Student: I want to learn what makes a small designed protein a better binder. The target is 3-dehydroquinate dehydratase from Caulobacter sp., with this sequence: MVKPIHVLSGPNLNLLGTREPEIYGKDTLDDVRARCKARAAVRGLSVVFRQSNHEGALIDWVQEARTEACALVINPAGYGHTSIALLDALKTLNIPVIECHLSNPAAREDFRRHTYVSLAATGIVSGFGAASYELAIEAAAGLVGAN
The binder is a 71-residue minibinder, and the starting design is: REESIFEQAIARFAEQFSKAKSKEGRIKILEKAAEQFKRMLEKEEFDDKEDIKVAKIFQKVLKEELKKLKQ

Structure prediction before any mutation:
């Protein structure tokens, strides 16, 4: 039995599709969830998809992934820039960690260029809207040797 | 939690597809899956409504994979 990919989304991503669609696109978070699950299924993998505005919930889910996931895809949103605690949790993982972003942080505010999560990430996919998640799924599947 | 009808169908597809190593074998399995999930969508054979959206996208992804393999 192959463990699922865990996909975690940080604060405010539950508003996707209504907030700044010119920056983040028109897909809702449920659309992203469905795209992730469909893409992973072709590679023979299932997906656990979660979002929270609460830092502690994200940390708890990272800890769960240590034993329950074959890889982690994480869009940390604002906590990627501020949370050493999330970084420390990610550093305990022995599975691939793909950091993703809907927009390109390098093309936005200066404080968005510096993210603690990247210090623990195996790789980063950013700037492709909802497709960033799908590309992250493909990267994770490749790293774990899936179909 | 109990797997949904869609999740069970995906698991069977994934197992068959992982065993197919030839181009022709992979095409055959993808064609079979595309027809199976098309029928599931037409007959509304889902016990979890959230799977319908996933199945529609999965059908599209299967068709794209077939196109790539048949080039």
């Amino acid at each position: 039995m192959v463990k699922p990919i865990h996909v975690l989304s940080g604060p405010n991503l539950n508003l996707l599709g209504t907030r700044e669609p010119e920056i983040y696109g028109k897909d809702t978070l449920d659309d992203v969830r469905a795209r992730c699950k469909a893409r992973a299924a072709v590679r023979g993998l299932s997906v656990v998809f979660r979002q929270s505005n609460h830092e502690g919930a994200l940390i708890d889910w990272v800890q769960e992934a240590r034993t329950e996931a074959c890889a982690l895809v994480i869009n940390p949103a604002g906590y990627g820039h501020t949370s050493i605690a999330l970084l420390d949790a990610l550093k305990t993982l022995n599975i691939p960690v793909i950091e993703c972003h809907l927009s390109n942080p390098a093309a936005r505010e200066d404080f968005r260029r510096h993210t603690y999560v990247s210090l623990a990430a195996t790789g980063i996919v950013s700037g492709f809207g909802a497709a960033s998640y799908e590309l992250a799924i493909e990267a994770a599947a490749g790293l774990v040797g899936a179909n | 939690r109990e797997e949904s009808i869609f999740e069970q169908a995906i698991a069977r597809f994934a197992e068959q597809f992982s065993k197919a190593k030839s181009k022709e074998g992979r095409i055959k399995i993808l064609e079979k899956a595309a027809e199976q999930f098309k029928r599931m969508l037409e007959k509304e054979e889902f016990d979890d409504k959230e799977d319908i959206k996933v199945a529609k996208i999965f059908q599209k992804v299967l068709k794209e994979e077939l196109k790539k393999l048949k080039q």

Tutor: Keep one caution in mind: every structure and every outcome here comes from computation, not measurement, so any of them could be wrong. The replacements are tried one at a time on the best design so far, which we'll call the baseline.

Student: Where does the binder sit?

Tutor: Mostly on a target helix running from D31 to R43, plus G44 and N147 in nearby loops. That surface mixes small greasy residues (A34, A38, A41, V42) with charged ones (D30, D31, R33, K37, R39). The binder meets it with helix 1, through I10, F13, A14 and F17, and helix 3, through E50, K53, V54, I57, F58, V61 and E65.

Student: Round one is I57L, in the middle of binder helix 3. I'm worried it might wreck binding. Should I be?

Tutor: No, it is predicted to leave binding about the same, so the baseline stays. I57 touches the target's A34, R35 and A38. L57 keeps A34 and R35 but loses A38, while the binder's L62 gains V42. Both side chains are greasy and similar in size, which probably explains the tie.

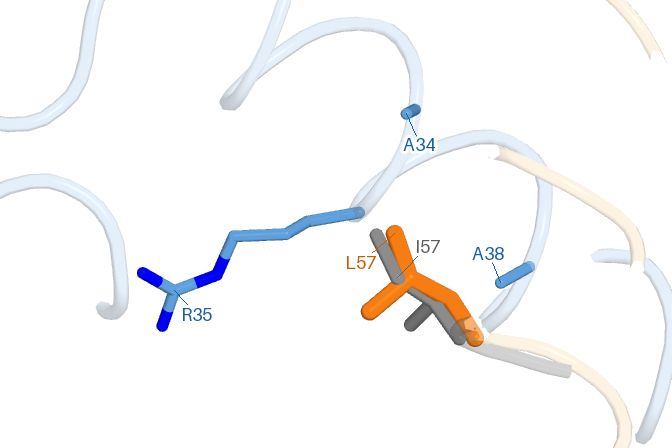
Binder replacement I57L beside target residues A34, R35 and A38, with the old side chain gray, the new one orange and the target blue. The close-ups each come from a single predicted structure, whose polar contacts are dashed; the discussion ignores those that don't recur across predictions.

Student: Next is F13H, on helix 1. Claim: it's a better binder than the baseline. Agree or disagree?

Tutor: Disagree; the two are predicted to be about equal, and the baseline stays. F13 rests against the target's V42, whereas H13 hydrogen-bonds to the backbone of A41. The binder also shifts: E7 gains a salt bridge with R33, while K53 loses its salt bridge with D30. Perhaps the new polar contacts offset the lost greasy one.

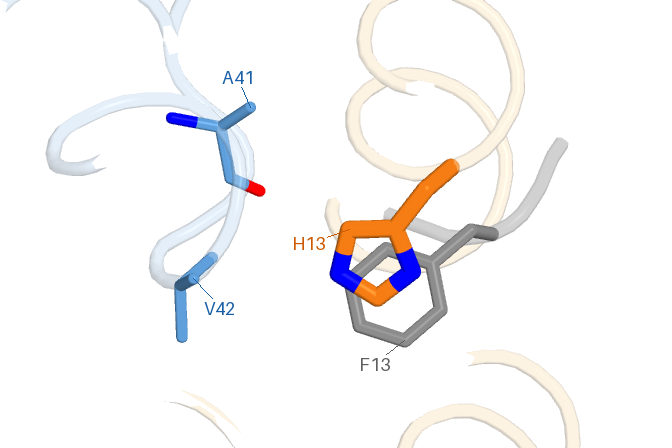
Binder replacement F13H beside target residues A41 and V42.

Student: Should K53Y, on helix 3, be considered a downgrade?

Tutor: Yes, a downgrade by prediction, so it is dropped. K53 forms salt bridges with the target's D30 and D31 and lies along A34. Y53 still touches A34 and hydrogen-bonds to D31, but tyrosine has no positive charge to offer two aspartates, a likely reason for the loss. V54 also loses K37 and A38, although F13, F17 and R26 pick up contacts.

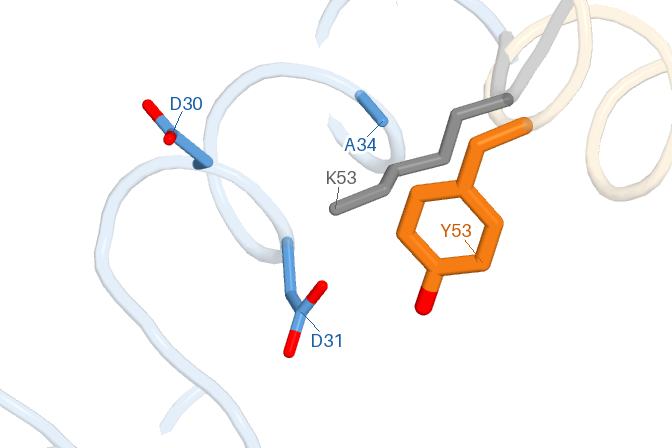
Binder replacement K53Y beside target residues D30, D31 and A34.

Student: Now F58N, also on helix 3. Is it going to bind the target worse?

Tutor: Yes, far worse, according to the predictions, and the baseline stays. F58 lies against the target's A38, A41 and V42. With N58 the model doesn't settle on a trustworthy placement, so there are no new contacts to read. A small polar side chain is probably a poor substitute for a large aromatic one on such a greasy patch.

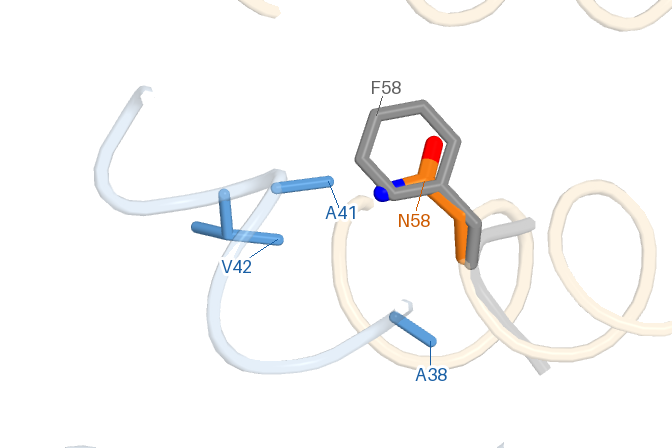
Binder replacement F58N beside target residues A38, A41 and V42.

Student: Take V61L, one helical turn further on. If that were the only difference from the baseline, would binding remain the same?

Tutor: No, it is predicted to increase, so V61L joins the baseline. V61 touches the target's R39 and V42; L61 keeps both and adds A38. Leucine is slightly larger and just as greasy, so it can plausibly cover more of this surface.

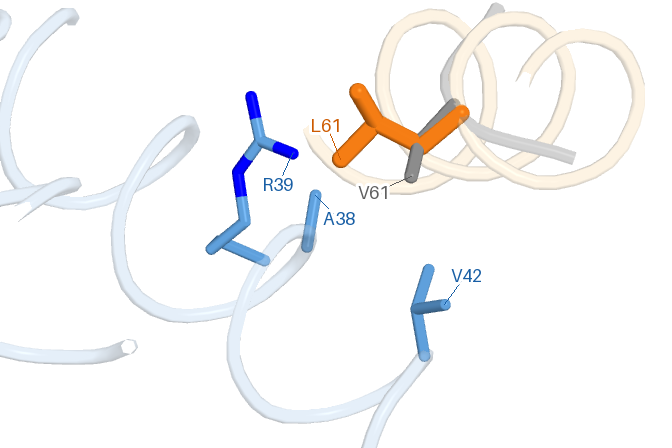
Binder replacement V61L beside target residues A38, R39 and V42.

Student: With V61L carried forward, does V54S show enhanced affinity?

Tutor: No, its predicted affinity is greatly diminished, and the baseline stays. V54, on helix 3, touches the target's A34, K37 and A38, but S54 reaches only A34. K53 also loses its salt bridge with D30. New salt bridges from E7 to K37 and from E50 to R33 don't rescue the design. Serine is smaller and more polar, so it probably fills this greasy spot poorly.

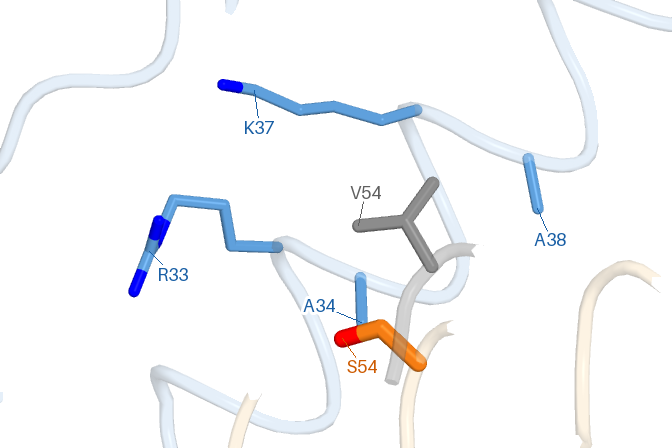
Binder replacement V54S beside target residues R33, A34, K37 and A38.

Student: Then V54K, which is long and charged. Should I worry that it might wreck binding?

Tutor: Yes, binding is predicted to worsen by a lot, so the baseline is unchanged. K54 keeps A34 and gains a salt bridge with the target's D30, but loses K37 and A38. The binder shifts, and K53 gives up its own salt bridge with D30. A likely problem is putting a charge where a greasy side chain had been.

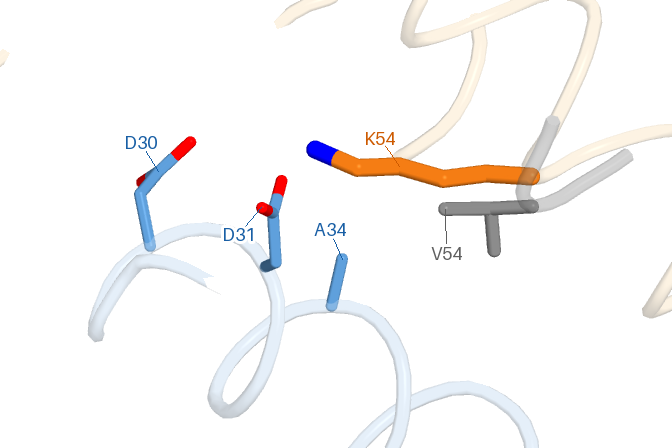
Binder replacement V54K beside target residues D30, D31 and A34, with the old binder laid onto the new pose.

Student: Claim: I57W beats the baseline. Agree or disagree?

Tutor: Disagree; it is predicted to bind worse, and it isn't kept. I57 touches the target's A34, R35 and A38, while W57 touches A38, R39 and E134. The binder moves, costing I10 its contact with A41 and A14 its contact with G44, though E3 and E7 gain salt bridges with K37 and R33. Tryptophan is much bulkier and may simply not fit here.

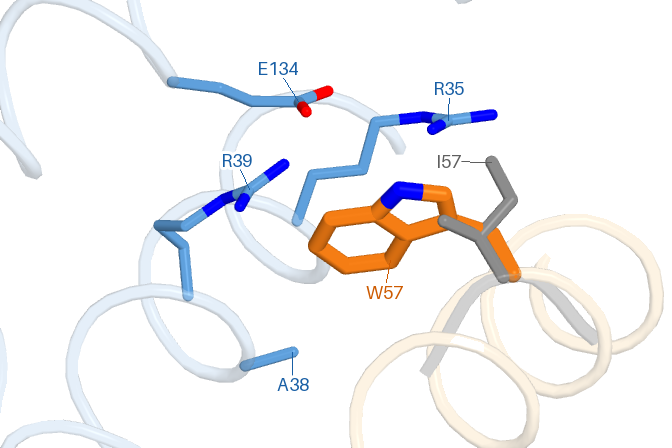
Binder replacement I57W beside target residues R35, A38, R39 and E134, with the old binder laid onto the new pose.

Student: E3V is in the loop before helix 1. Is it a downgrade?

Tutor: No, essentially a lateral move by prediction, so the baseline stays. E3 only grazes the target's M1, and V3 has no lasting contact with the target at all. With so little at stake there, a neutral result is unsurprising.

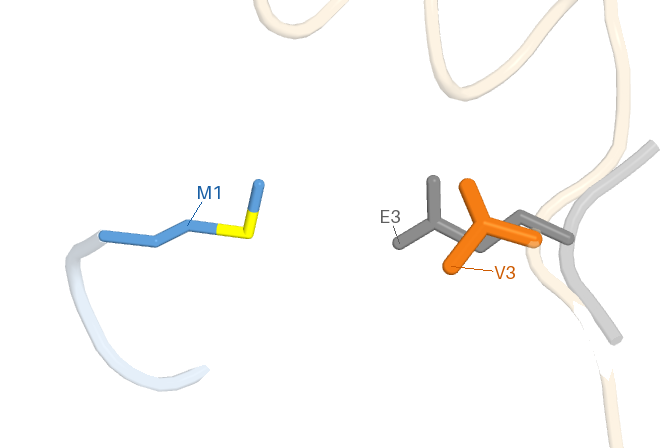
Binder replacement E3V beside target residue M1.

Student: Back to position 53, this time with K53E. Will it bind the target worse?

Tutor: Yes, worse, the predictions say, and the baseline stands. K53's salt bridges with the target's D30 and D31 disappear, as does its contact with A34; E53 holds no steady contact. F17 also loses a backbone hydrogen bond to N147. A negative side chain facing two aspartates should be repelled.

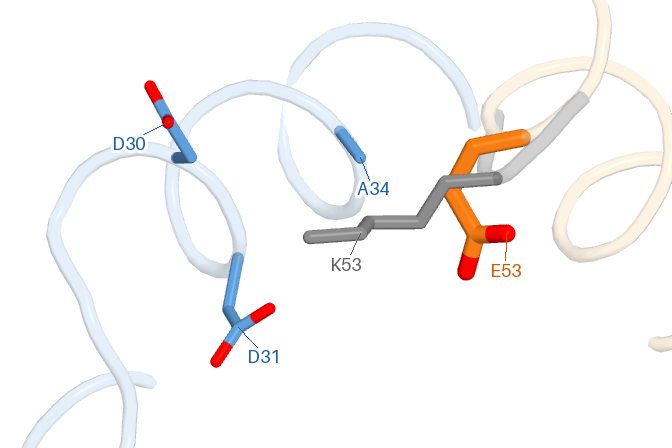
Binder replacement K53E beside target residues D30, D31 and A34.

Student: I10A trims a greasy side chain on helix 1. If it were the only difference, would binding remain the same?

Tutor: No, it is predicted to increase, so I10A joins V61L in the baseline. I10 rests on the target's A41, which A10 hardly reaches. F6, one turn earlier on the binder, now covers A41 instead, perhaps because the smaller side chain leaves it room. F17's backbone hydrogen bond to N147 is lost, so the contacts explain the gain only in part.

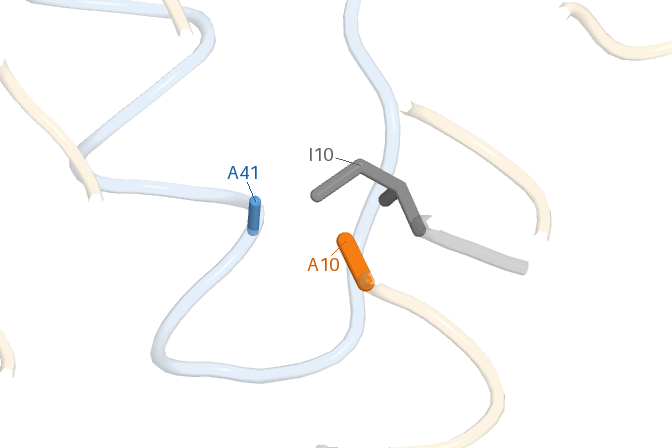
Binder replacement I10A beside target residue A41.

Student: Does L61K show enhanced affinity over this new baseline?

Tutor: No, predicted affinity falls sharply, and L61 stays. K61 still touches the target's A38 and V42 and gains a salt bridge with E134. It also puts a positive charge close to R39, where L61 had made a greasy contact. That repulsion probably contributes to the loss.

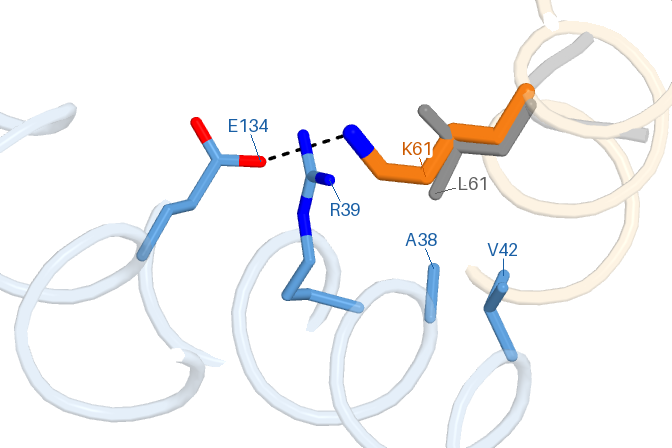
Binder replacement L61K beside target residues A38, R39, V42 and E134.

Student: F58H revisits position 58. Might it wreck binding?

Tutor: No, it is expected to leave binding about the same, so the baseline keeps F58. H58 touches the same target residues, A38, A41 and V42. Small contacts appear elsewhere, from E3 to M1, E7 to S46 and K53 to D31. Histidine is more polar than phenylalanine but still aromatic, which may be why it is tolerated.

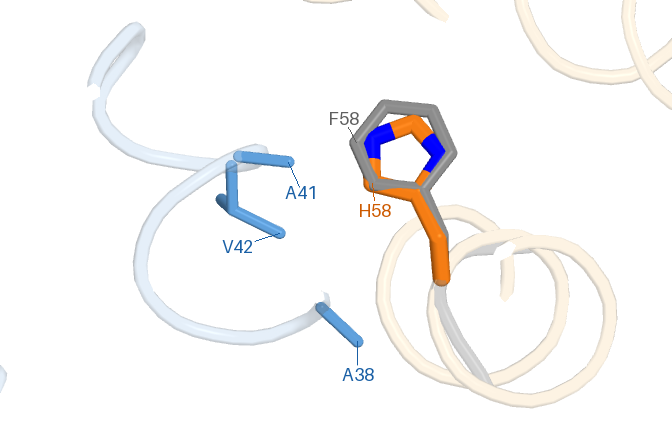
Binder replacement F58H beside target residues A38, A41 and V42.

Student: Claim: E50K, near the start of helix 3, is a better binder. Agree?

Tutor: Disagree; it is predicted to be worse, and the baseline stays. E50's backbone hydrogen-bonds to the target's R33. K50 loses that bond and sets one positive charge near another, so repulsion is the likely cause.

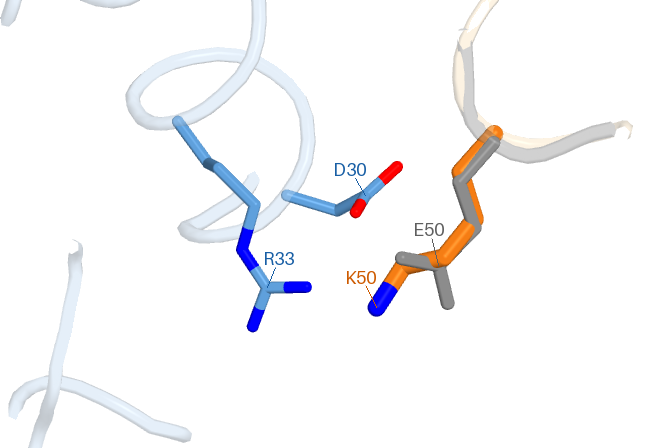
Binder replacement E50K beside target residues D30 and R33.

Student: Is E50R a downgrade too?

Tutor: Yes, and a large one by prediction, so E50 remains. R50 forms a salt bridge with the target's D30, but the backbone hydrogen bond to R33 is gone, and F6 loses A41. Giving up the negative charge near R33 probably hurts, though the contacts don't show why arginine fares so badly.

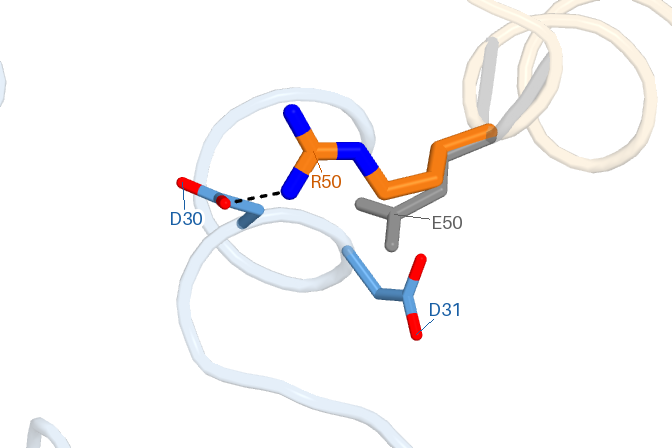
Binder replacement E50R beside target residues D30 and D31, with the old binder laid onto the new pose.

Student: F6W enlarges an aromatic residue on helix 1. Is it going to bind worse?

Tutor: No, better, the predictions say, so F6W joins V61L and I10A in the baseline. W6 still rests on the target's A41, and R26 on helix 2 gains a hydrogen bond to the backbone of N147. K53 loses its salt bridge with D30. Tryptophan's larger greasy surface may account for some of the gain.

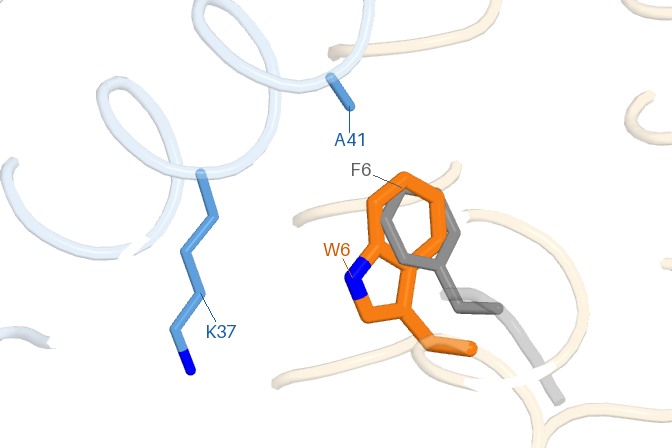
Binder replacement F6W beside target residues K37 and A41.

Student: If V54A were the only difference from that baseline, would binding remain the same?

Tutor: No, it is predicted to drop a great deal, and V54 stays. A54 keeps the target's A34 and K37 but loses A38. W6 moves onto K37 and A38, yet R26 loses its hydrogen bond to N147, and E50 ends up near D30, negative beside negative. Alanine is greasy but probably too small to fill the space.

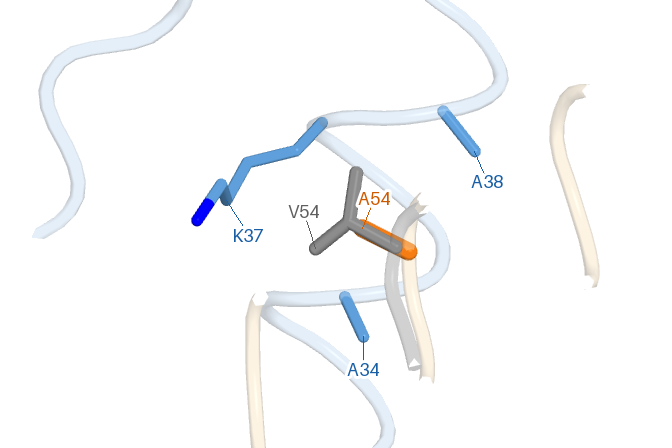
Binder replacement V54A beside target residues A34, K37 and A38.

Student: And F58L? Does it show enhanced affinity?

Tutor: No, predicted affinity is far lower, and F58 stays. L58 keeps the target's A38 and A41 but loses V42. Around it, W6 loses A41, F13 loses V42 and R26 loses its hydrogen bond to N147. Leucine is greasy but not aromatic, so the ring itself seems to matter.

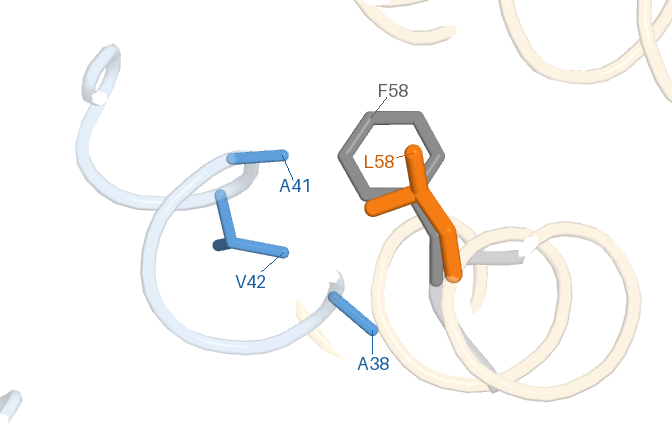
Binder replacement F58L beside target residues A38, A41 and V42.

Student: So which design comes out best?

Tutor: The one carrying I10A+V61L+F6W, predicted to bind far better than the start. Its sequence is: REESIWEQAAARFAEQFSKAKSKEGRIKILEKAAEQFKRMLEKEEFDDKEDIKVAKIFQKLLKEELKKLKQ

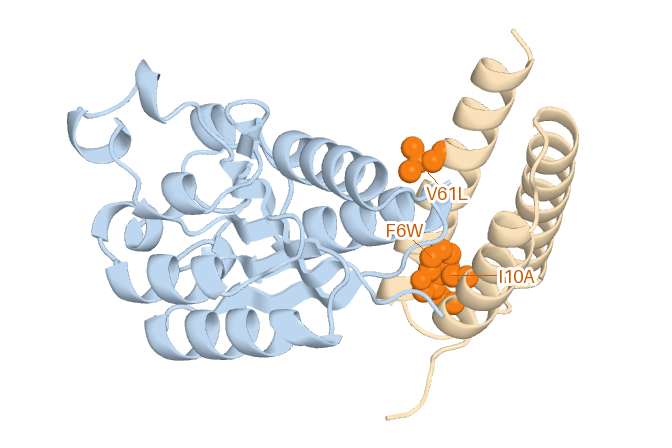
The whole final complex, with the target pale blue, the binder pale orange and the side chains that differ from the start shown as orange spheres.

Student: What does this target want from a binder?

Tutor: The predictions favor a greasy strip on helix 3, edged with matched charges. Position 58 wants an aromatic ring: phenylalanine and histidine tie, while leucine and asparagine fail badly. Position 54 wants valine, since serine, alanine and lysine all cost a lot. Position 57 accepts isoleucine or leucine but not bulky tryptophan, and 61 favors leucine over valine, with lysine a poor choice beside the target's R39.

Student: And the charges?

Tutor: Keep lysine at 53, facing D30 and D31; tyrosine and glutamate both do worse. Keep glutamate at 50, near R33, because lysine and arginine both hurt. A new salt bridge doesn't guarantee a gain: V54K, L61K and E50R each form one and still fall far behind.

Student: What about helix 1?

Tutor: It favors a large aromatic at 6, with tryptophan ahead of phenylalanine, and a small alanine at 10. Position 13 takes phenylalanine or histidine equally well. Position 3, out in the loop, seems to matter little. A14, F17, R26 and E65 also touch the target in the final model, but none was varied, so their importance remains open.